A helical phenylalanine, with leucines and charged side chains nearby, marks this site on bacterial polyhydroxyalkanoic acid synthase. The binder is a 123-residue nanobody. All structures and binding outcomes here are computed, and none comes from an assay.

Target: MSEPVTVDIPHKLGKAEARRRVEQGFGKLADFIPGGSVTQHAWTGDSLSFTVEGMGQRIAARLDIAEDKVHAVVDLPPFLALFADKIRGKLAKEGPRLLE

Starting nanobody: EVQLVESGGGLVQPGGSLRLSCAASGFTDEPLAQSWVRQAPGKGLEWVATIADDGDRTDYVDSVKGRFTISRDNAKKSLYLQMNSLRAEDTAVYYCAAFDWDEDIVFRLKEYRGQGTLVTVSS

Predicted structure:
């Protein structure tokens, strides 16, 4: 069983604005699976949980919104688990695009 | 232009074996991943196996673990799937696939996929 990928995405937006931008942008993560789509999502306080499904595989993710960062936790399906380090790097490099 | 060409499919009895091959050409940069995926009649696309860019790390969908082995020959630019102990539910068109990050869509894995080779497992 692979460990979740975790990434901190720093920002200077403050919690409220970061939360708003995450809500507008989190669906972009569906593209990690070819043909992927968000099949469910829910906010619990300042944490967004969601599921992406495609190719018979499922990604479960959580984005925790803080005043100075978004903490991402992504459970990779077997299809992607071998590439966790590269996915972590991509999320770290491009994660700020979720807040644009 | 990237091209992936599969071969080795055919009709086989349950319990039999087949070895699929995939010839790859046209990659400018090393892809993130190389995989076999399959589509059974009337079903969606299903991931089967992946080999990492180091050629050593592999993973499989649970239904084929212990029966299928993915491998790669870098000198020949070829990807292989050894399929043993075949079952009727393995009947599908098998595709060789490669995945890389999309240039335009930040989080998209762009899929390169061949035309497929049919494997039929039937008595």

Numbering is sequential along each chain, not an antibody scheme. The binder's CDR3 meets that phenylalanine, Phe32, and the target's helical residues from Lys86 to Leu98. CDR1, CDR2 and framework Trp47 cover the target loop from Pro78 to Phe83. Swaps always name binder residues and are made on the parent, the best design so far.

## Variant 1

Trp101Gln replaces a CDR3 ring lying against target Phe32, Ile87 and Lys90. The predicted consequence is weaker binding, so the parent stays. Glutamine keeps only Lys90, suggesting that a smaller, polar side chain leaves the hydrophobic pair uncovered.

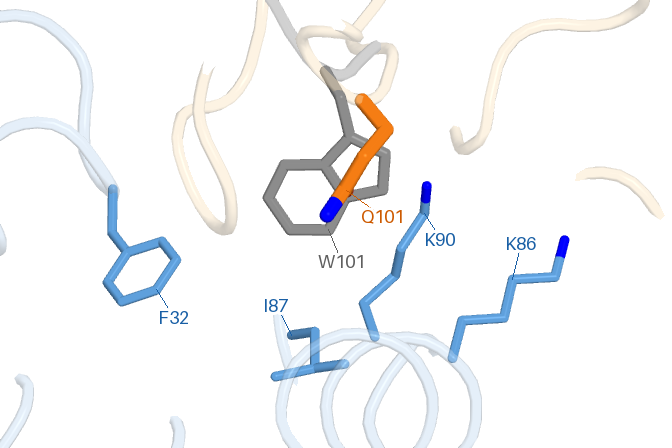
Trp101Gln, old side chain gray and new orange, with target Phe32, Lys86, Ile87 and Lys90 in blue. These views use one predicted model apiece and draw its polar contacts as dashes; the text counts only contacts that most of the models share.

## Variant 2

Asp59Tyr/Val106Pro changes a CDR2 contact with target Leu82 and a CDR3 contact with target Glu94 and Arg97. As modeled, the pair enhances binding, and both swaps carry forward. Tyrosine adds target Pro78 and Phe79, while proline keeps valine's partners. The ring may suit the nonpolar loop and proline may stiffen CDR3, but their shares are unresolved here.

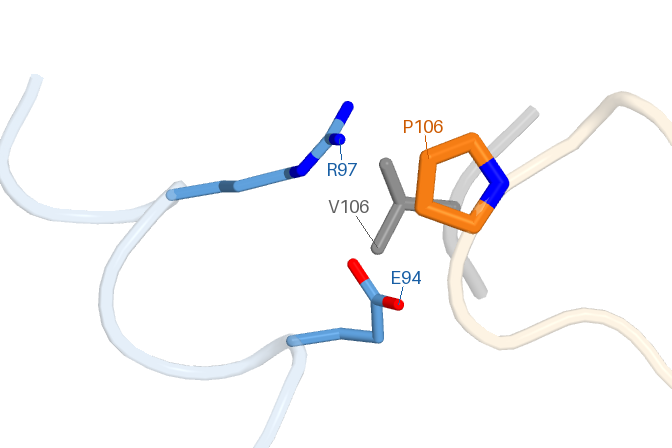
Val106Pro beside target Glu94 and Arg97.

## Variant 3

In Ala33Pro/Trp101Phe/Lys110Arg, the outgoing alanine touches target Phe83, the tryptophan meets Phe32, Ile87 and Lys90, and the lysine has no lasting partner. Predicted binding afterward is improved, making this the parent. Proline keeps Phe83, phenylalanine adds target Phe83 and Lys86, and arginine stays free. The smaller ring may fit better, though no swap can take sole credit.

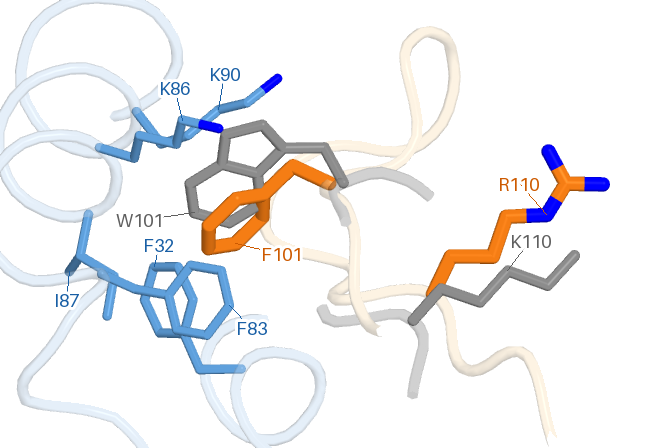
Trp101Phe/Lys110Arg with target Phe32, Phe83, Lys86, Ile87 and Lys90.

## Variant 4

Pro106Tyr replaces the proline resting on target Glu94 and Arg97. For predicted binding the swap is harmful, and it is dropped. Tyrosine keeps Arg97 and makes a backbone hydrogen bond to target Lys90, but binder Phe107 loses its backbone bond to target Phe32. Proline may hold the loop in shape for that bond.

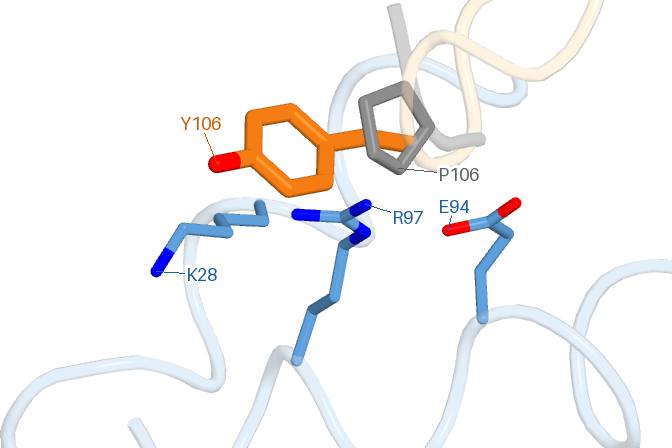
Pro106Tyr with target Lys28, Glu94 and Arg97.

## Variant 5

Ala52Ser adds a hydroxyl to a CDR2 residue touching target Leu82. The change is computed to be neutral for binding, and the parent stays. Serine keeps the contact, apparently small enough to fit without adding anything.

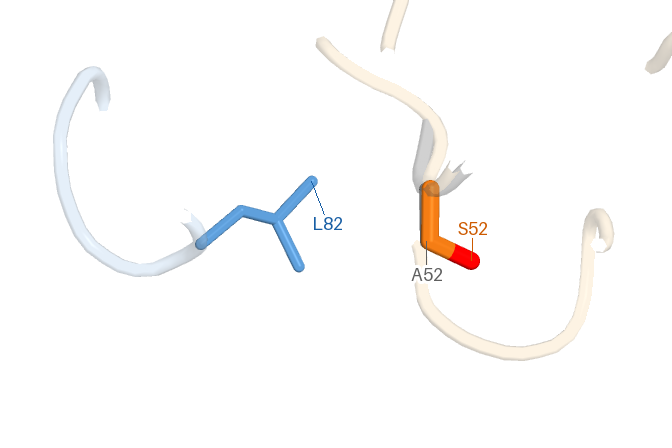
Ala52Ser beside target Leu82.

## Variant 6

Phe101Met/Phe107Tyr alters two rings on target Phe32. The first also meets target Phe83, Lys86, Ile87 and Lys90, and the second Lys28, Leu29, Leu91, Glu94 and Leu98. Predicted binding worsens greatly, and neither is kept. Methionine loses Ile87, while tyrosine loses Leu91 despite a hydrogen bond to Glu94's backbone. Poorer hydrophobic packing at either position could be responsible.

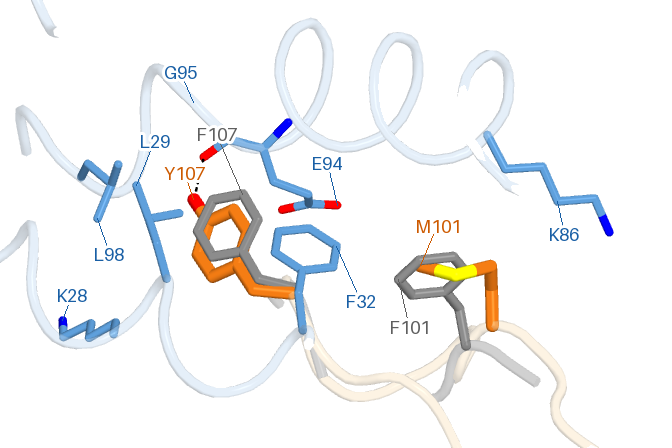
Phe101Met/Phe107Tyr with target Lys28, Leu29, Phe32, Lys86, Glu94, Gly95 and Leu98.

## Variant 7

Ala52Trp/Tyr59Leu/Pro106Asp changes two residues on target Leu82, the tyrosine also reaching Ala81, and the proline on target Glu94 and Arg97. The modeled set appears to impair binding severely and is discarded. Tryptophan and leucine touch only Leu82, and aspartate merely grazes target Lys90. Repulsion from Glu94 or crowding in CDR2 may contribute.

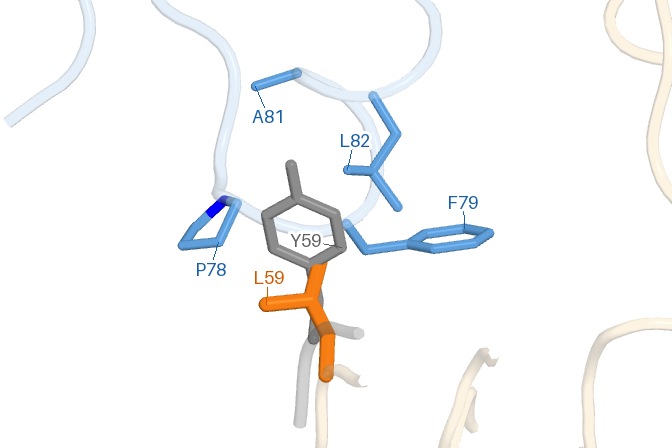
Tyr59Leu with target Pro78, Phe79, Ala81 and Leu82.

## Variant 8

Pro31Glu/Thr58Ala/Tyr59Asp changes two residues without stable contacts and the tyrosine on target Ala81 and Leu82. Binding after these swaps is predicted to fall, so the parent stands. The first two positions remain unengaged, and aspartate only brushes target Pro78, Ala81 and Leu82. A short carboxylate probably covers this nonpolar loop poorly.

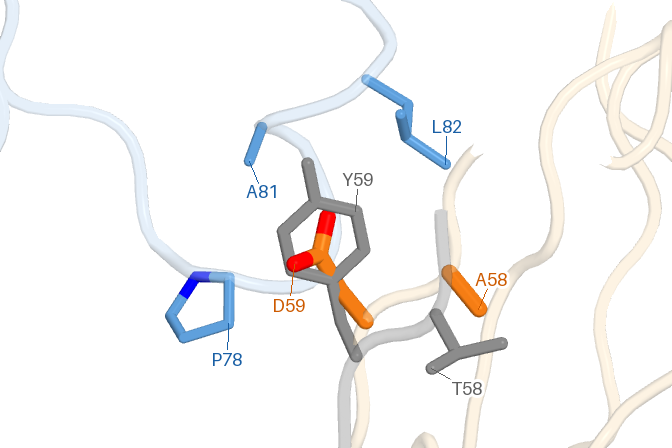
Thr58Ala/Tyr59Asp with target Pro78, Ala81 and Leu82.

## Variant 9

Tyr59Asp/Phe101Trp restores two starting residues, replacing rings on target Ala81 and Leu82 and on target Phe32, Phe83, Lys86, Ile87 and Lys90. For computed binding this is very harmful, and it is rejected. Aspartate skims the loop and tryptophan misses Phe83, so lost packing at both places may add up.

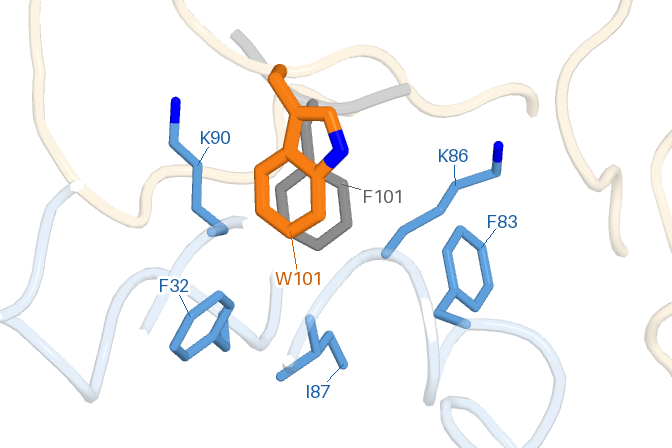
Phe101Trp with target Phe32, Phe83, Lys86, Ile87 and Lys90.

## Variant 10

Leu32Tyr/Leu109Lys replaces an unengaged CDR1 leucine and a CDR3 leucine that touches target Phe32, Pro34, Phe79 and Phe83 and pairs backbones with Asp31. The change badly hurts predicted binding and is dropped. Tyrosine finds no partner, lysine scarcely reaches Asp31, and both CDR3 backbone bonds to target Asp31 and Phe32 vanish. Charge on a hydrophobic patch is the likelier cause.

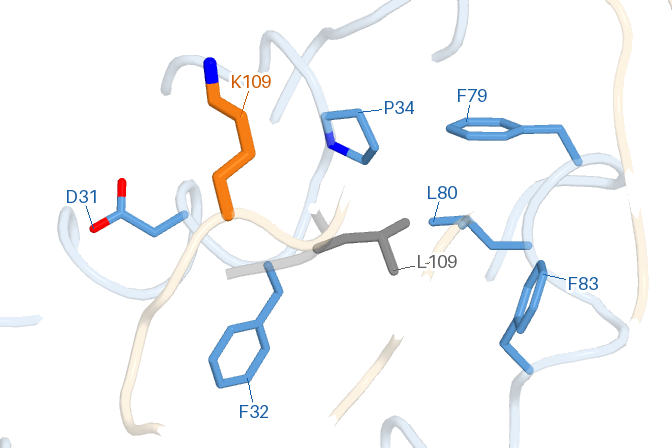
Leu109Lys with target Asp31, Phe32, Pro34, Phe79, Leu80 and Phe83.

## Variant 11

Glu111Met replaces a CDR3 acid lying against target Pro34. Binding is predicted to improve, and this becomes the parent. Methionine touches the same residue, so the contacts alone do not explain the gain. An uncharged side chain plausibly suits proline's nonpolar ring better.

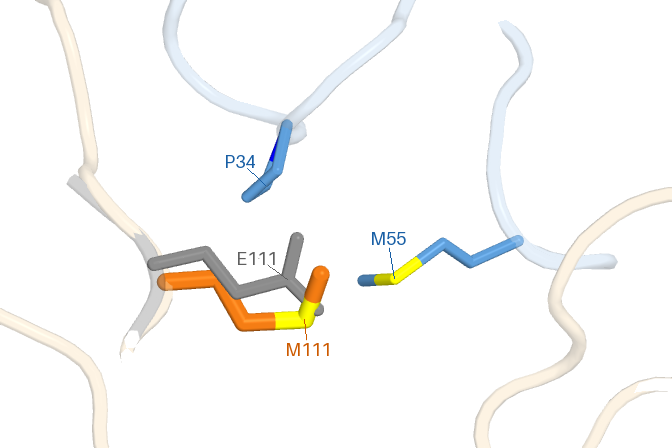
Glu111Met with target Pro34 and Met55.

## Variant 12

Tyr59Asp/Phe101Trp returns on the new parent, where tyrosine meets target Ala81 and Leu82, and phenylalanine meets Phe32, Lys86, Ile87 and Lys90. As modeled, the pair impairs binding and is not kept. Tryptophan retains all four partners while aspartate hardly reaches the loop, which points toward position 59.

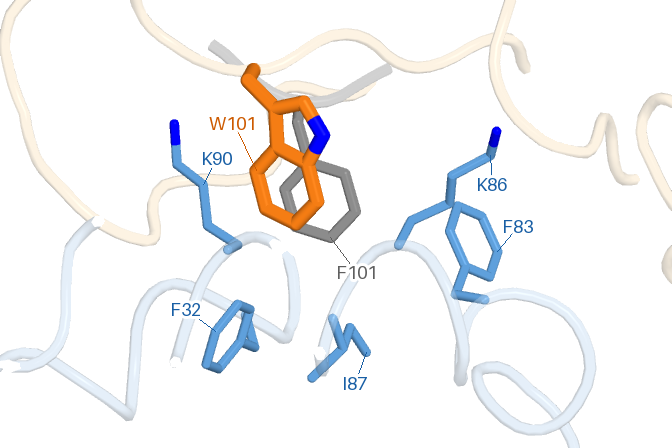
Phe101Trp among target Phe32, Phe83, Lys86, Ile87 and Lys90.

## Variant 13

Ile51Met/Tyr59Gly/Leu109Ile changes an isoleucine grazing target Leu82, the tyrosine on Ala81 and Leu82, and the leucine on Asp31, Phe32, Pro34 and Phe79. Expected binding afterward is reduced, and the parent stays. Methionine loses contact and glycine nearly does. Binder Ile109 keeps the backbone bond and Phe32 but trades Pro34 and Phe79 for target Lys90. Either region's lost packing could matter.

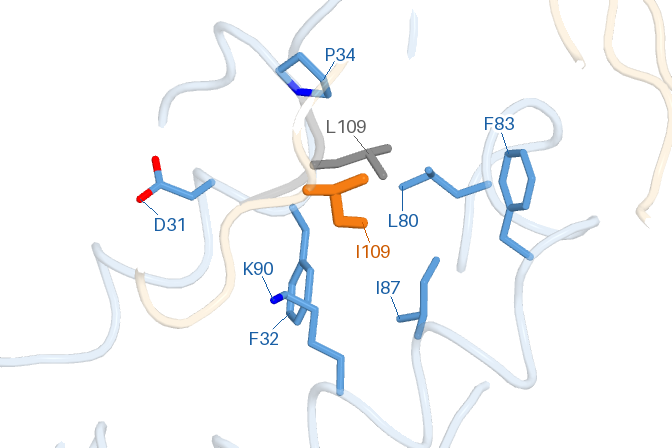
Leu109Ile with target Asp31, Phe32, Pro34, Leu80, Phe83, Ile87 and Lys90.

## Variant 14

Tyr59Phe/Phe99Trp/Phe107Asn replaces three rings: one on target Ala81 and Leu82, one on Pro34, Met55, Phe79 and Phe83, and one among Phe32 and the helical leucines. For predicted binding the set is very damaging and is discarded. Phenylalanine adds target Pro78, tryptophan loses Phe79, and asparagine retains only faint contacts and no backbone bond. Emptying that hydrophobic pocket probably costs most.

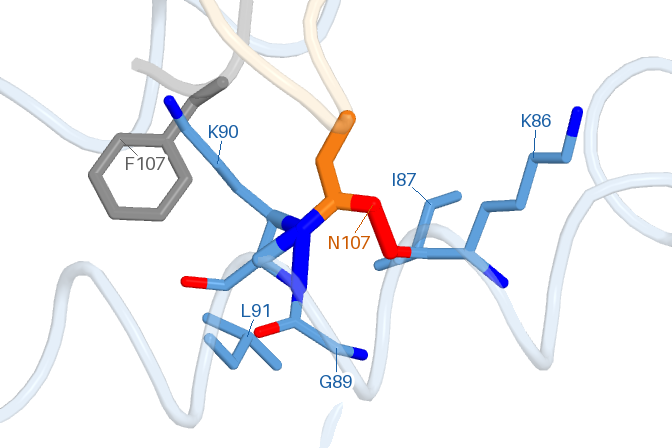
Phe107Asn, with the old binder laid onto the new pose, near target Lys86, Ile87, Gly89, Lys90 and Leu91.

## Variant 15

Pro31Glu/Tyr59Asp/Met111Ile changes an unengaged proline, the tyrosine on target Ala81 and Leu82, and the methionine on target Pro34. The change sharply hurts computed binding, so the parent remains. Glutamate stays free, aspartate touches only target Pro78, and isoleucine keeps Pro34. Binder Leu109 loses target Pro34 and Phe79, so disturbed CDR3 packing may compound the loop loss.

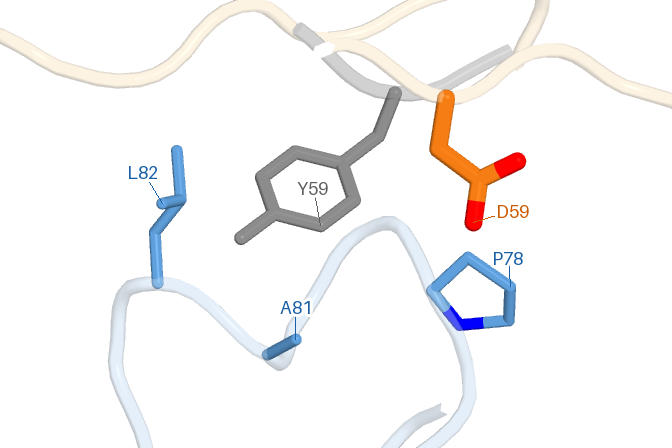
Tyr59Asp with target Pro78, Ala81 and Leu82.

## Variant 16

Tyr59Asp alone replaces the ring on target Ala81 and Leu82. Predicted binding worsens, and tyrosine is retained. Aspartate just brushes target Pro78, and binder Pro33 loses Leu82. This isolates tyrosine's advantage, probably its coverage of the loop, and implies that the other swaps in variant 15 add to that larger loss.

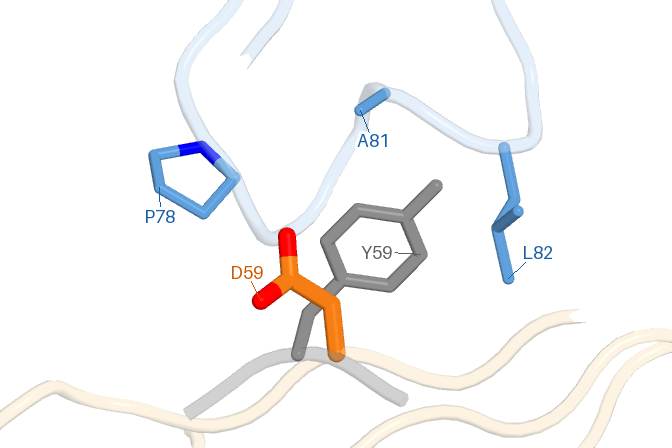
Tyr59Asp beside target Pro78, Ala81 and Leu82.

## Variant 17

Tyr59Arg/Phe107Leu replaces the ring on target Ala81 and Leu82 and the ring spanning target Lys28, Leu29, Phe32, Leu91, Glu94 and Leu98. The modeled pair appears to impair binding greatly and is dropped. Arginine keeps both partners. Leucine gains target Lys90 but loses Lys28, Leu29 and the backbone bond to Phe32, suggesting that hydrophobicity without the ring's reach is insufficient.

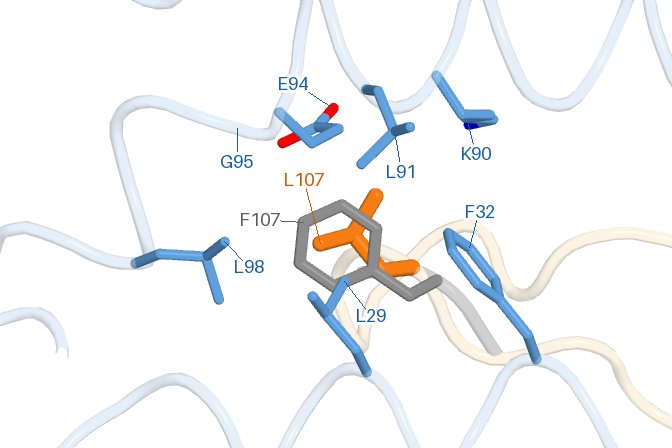
Phe107Leu with target Leu29, Phe32, Lys90, Leu91, Glu94, Gly95 and Leu98.

## The resulting design

Variant 11 is the best overall, carrying Ala33Pro/Asp59Tyr/Trp101Phe/Val106Pro/Lys110Arg/Glu111Met. It is predicted to bind far better than the start, with a confidently modeled interface.

Final nanobody: EVQLVESGGGLVQPGGSLRLSCAASGFTDEPLPQSWVRQAPGKGLEWVATIADDGDRTYYVDSVKGRFTISRDNAKKSLYLQMNSLRAEDTAVYYCAAFDFDEDIPFRLRMYRGQGTLVTVSS

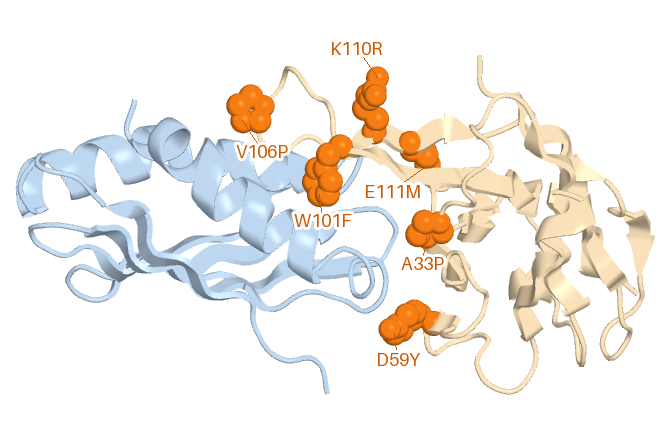
The final complex, target pale blue and binder pale orange, with side chains that differ from the start as orange spheres.

The predictions favor a hydrophobic CDR3 around target Phe32 and Pro34. Binder Phe107 reaches among the helical leucines, Leu109 covers the adjacent patch, and their backbones bond to target Phe32 and Asp31 respectively. Binder Phe99 and Trp47 extend the interface toward target Met55 and Phe79.

Single swaps favor tyrosine over aspartate at binder position 59, an aromatic ring over glutamine at 101, proline over tyrosine at 106, and methionine over glutamate at 111. Position 52 accepts alanine or serine. Every replacement of Phe107 or Leu109 comes with weaker predicted binding, though always alongside other swaps. The predictions argue against acids facing nonpolar target loops, lysine at 109, and changes that break the two CDR3 backbone bonds.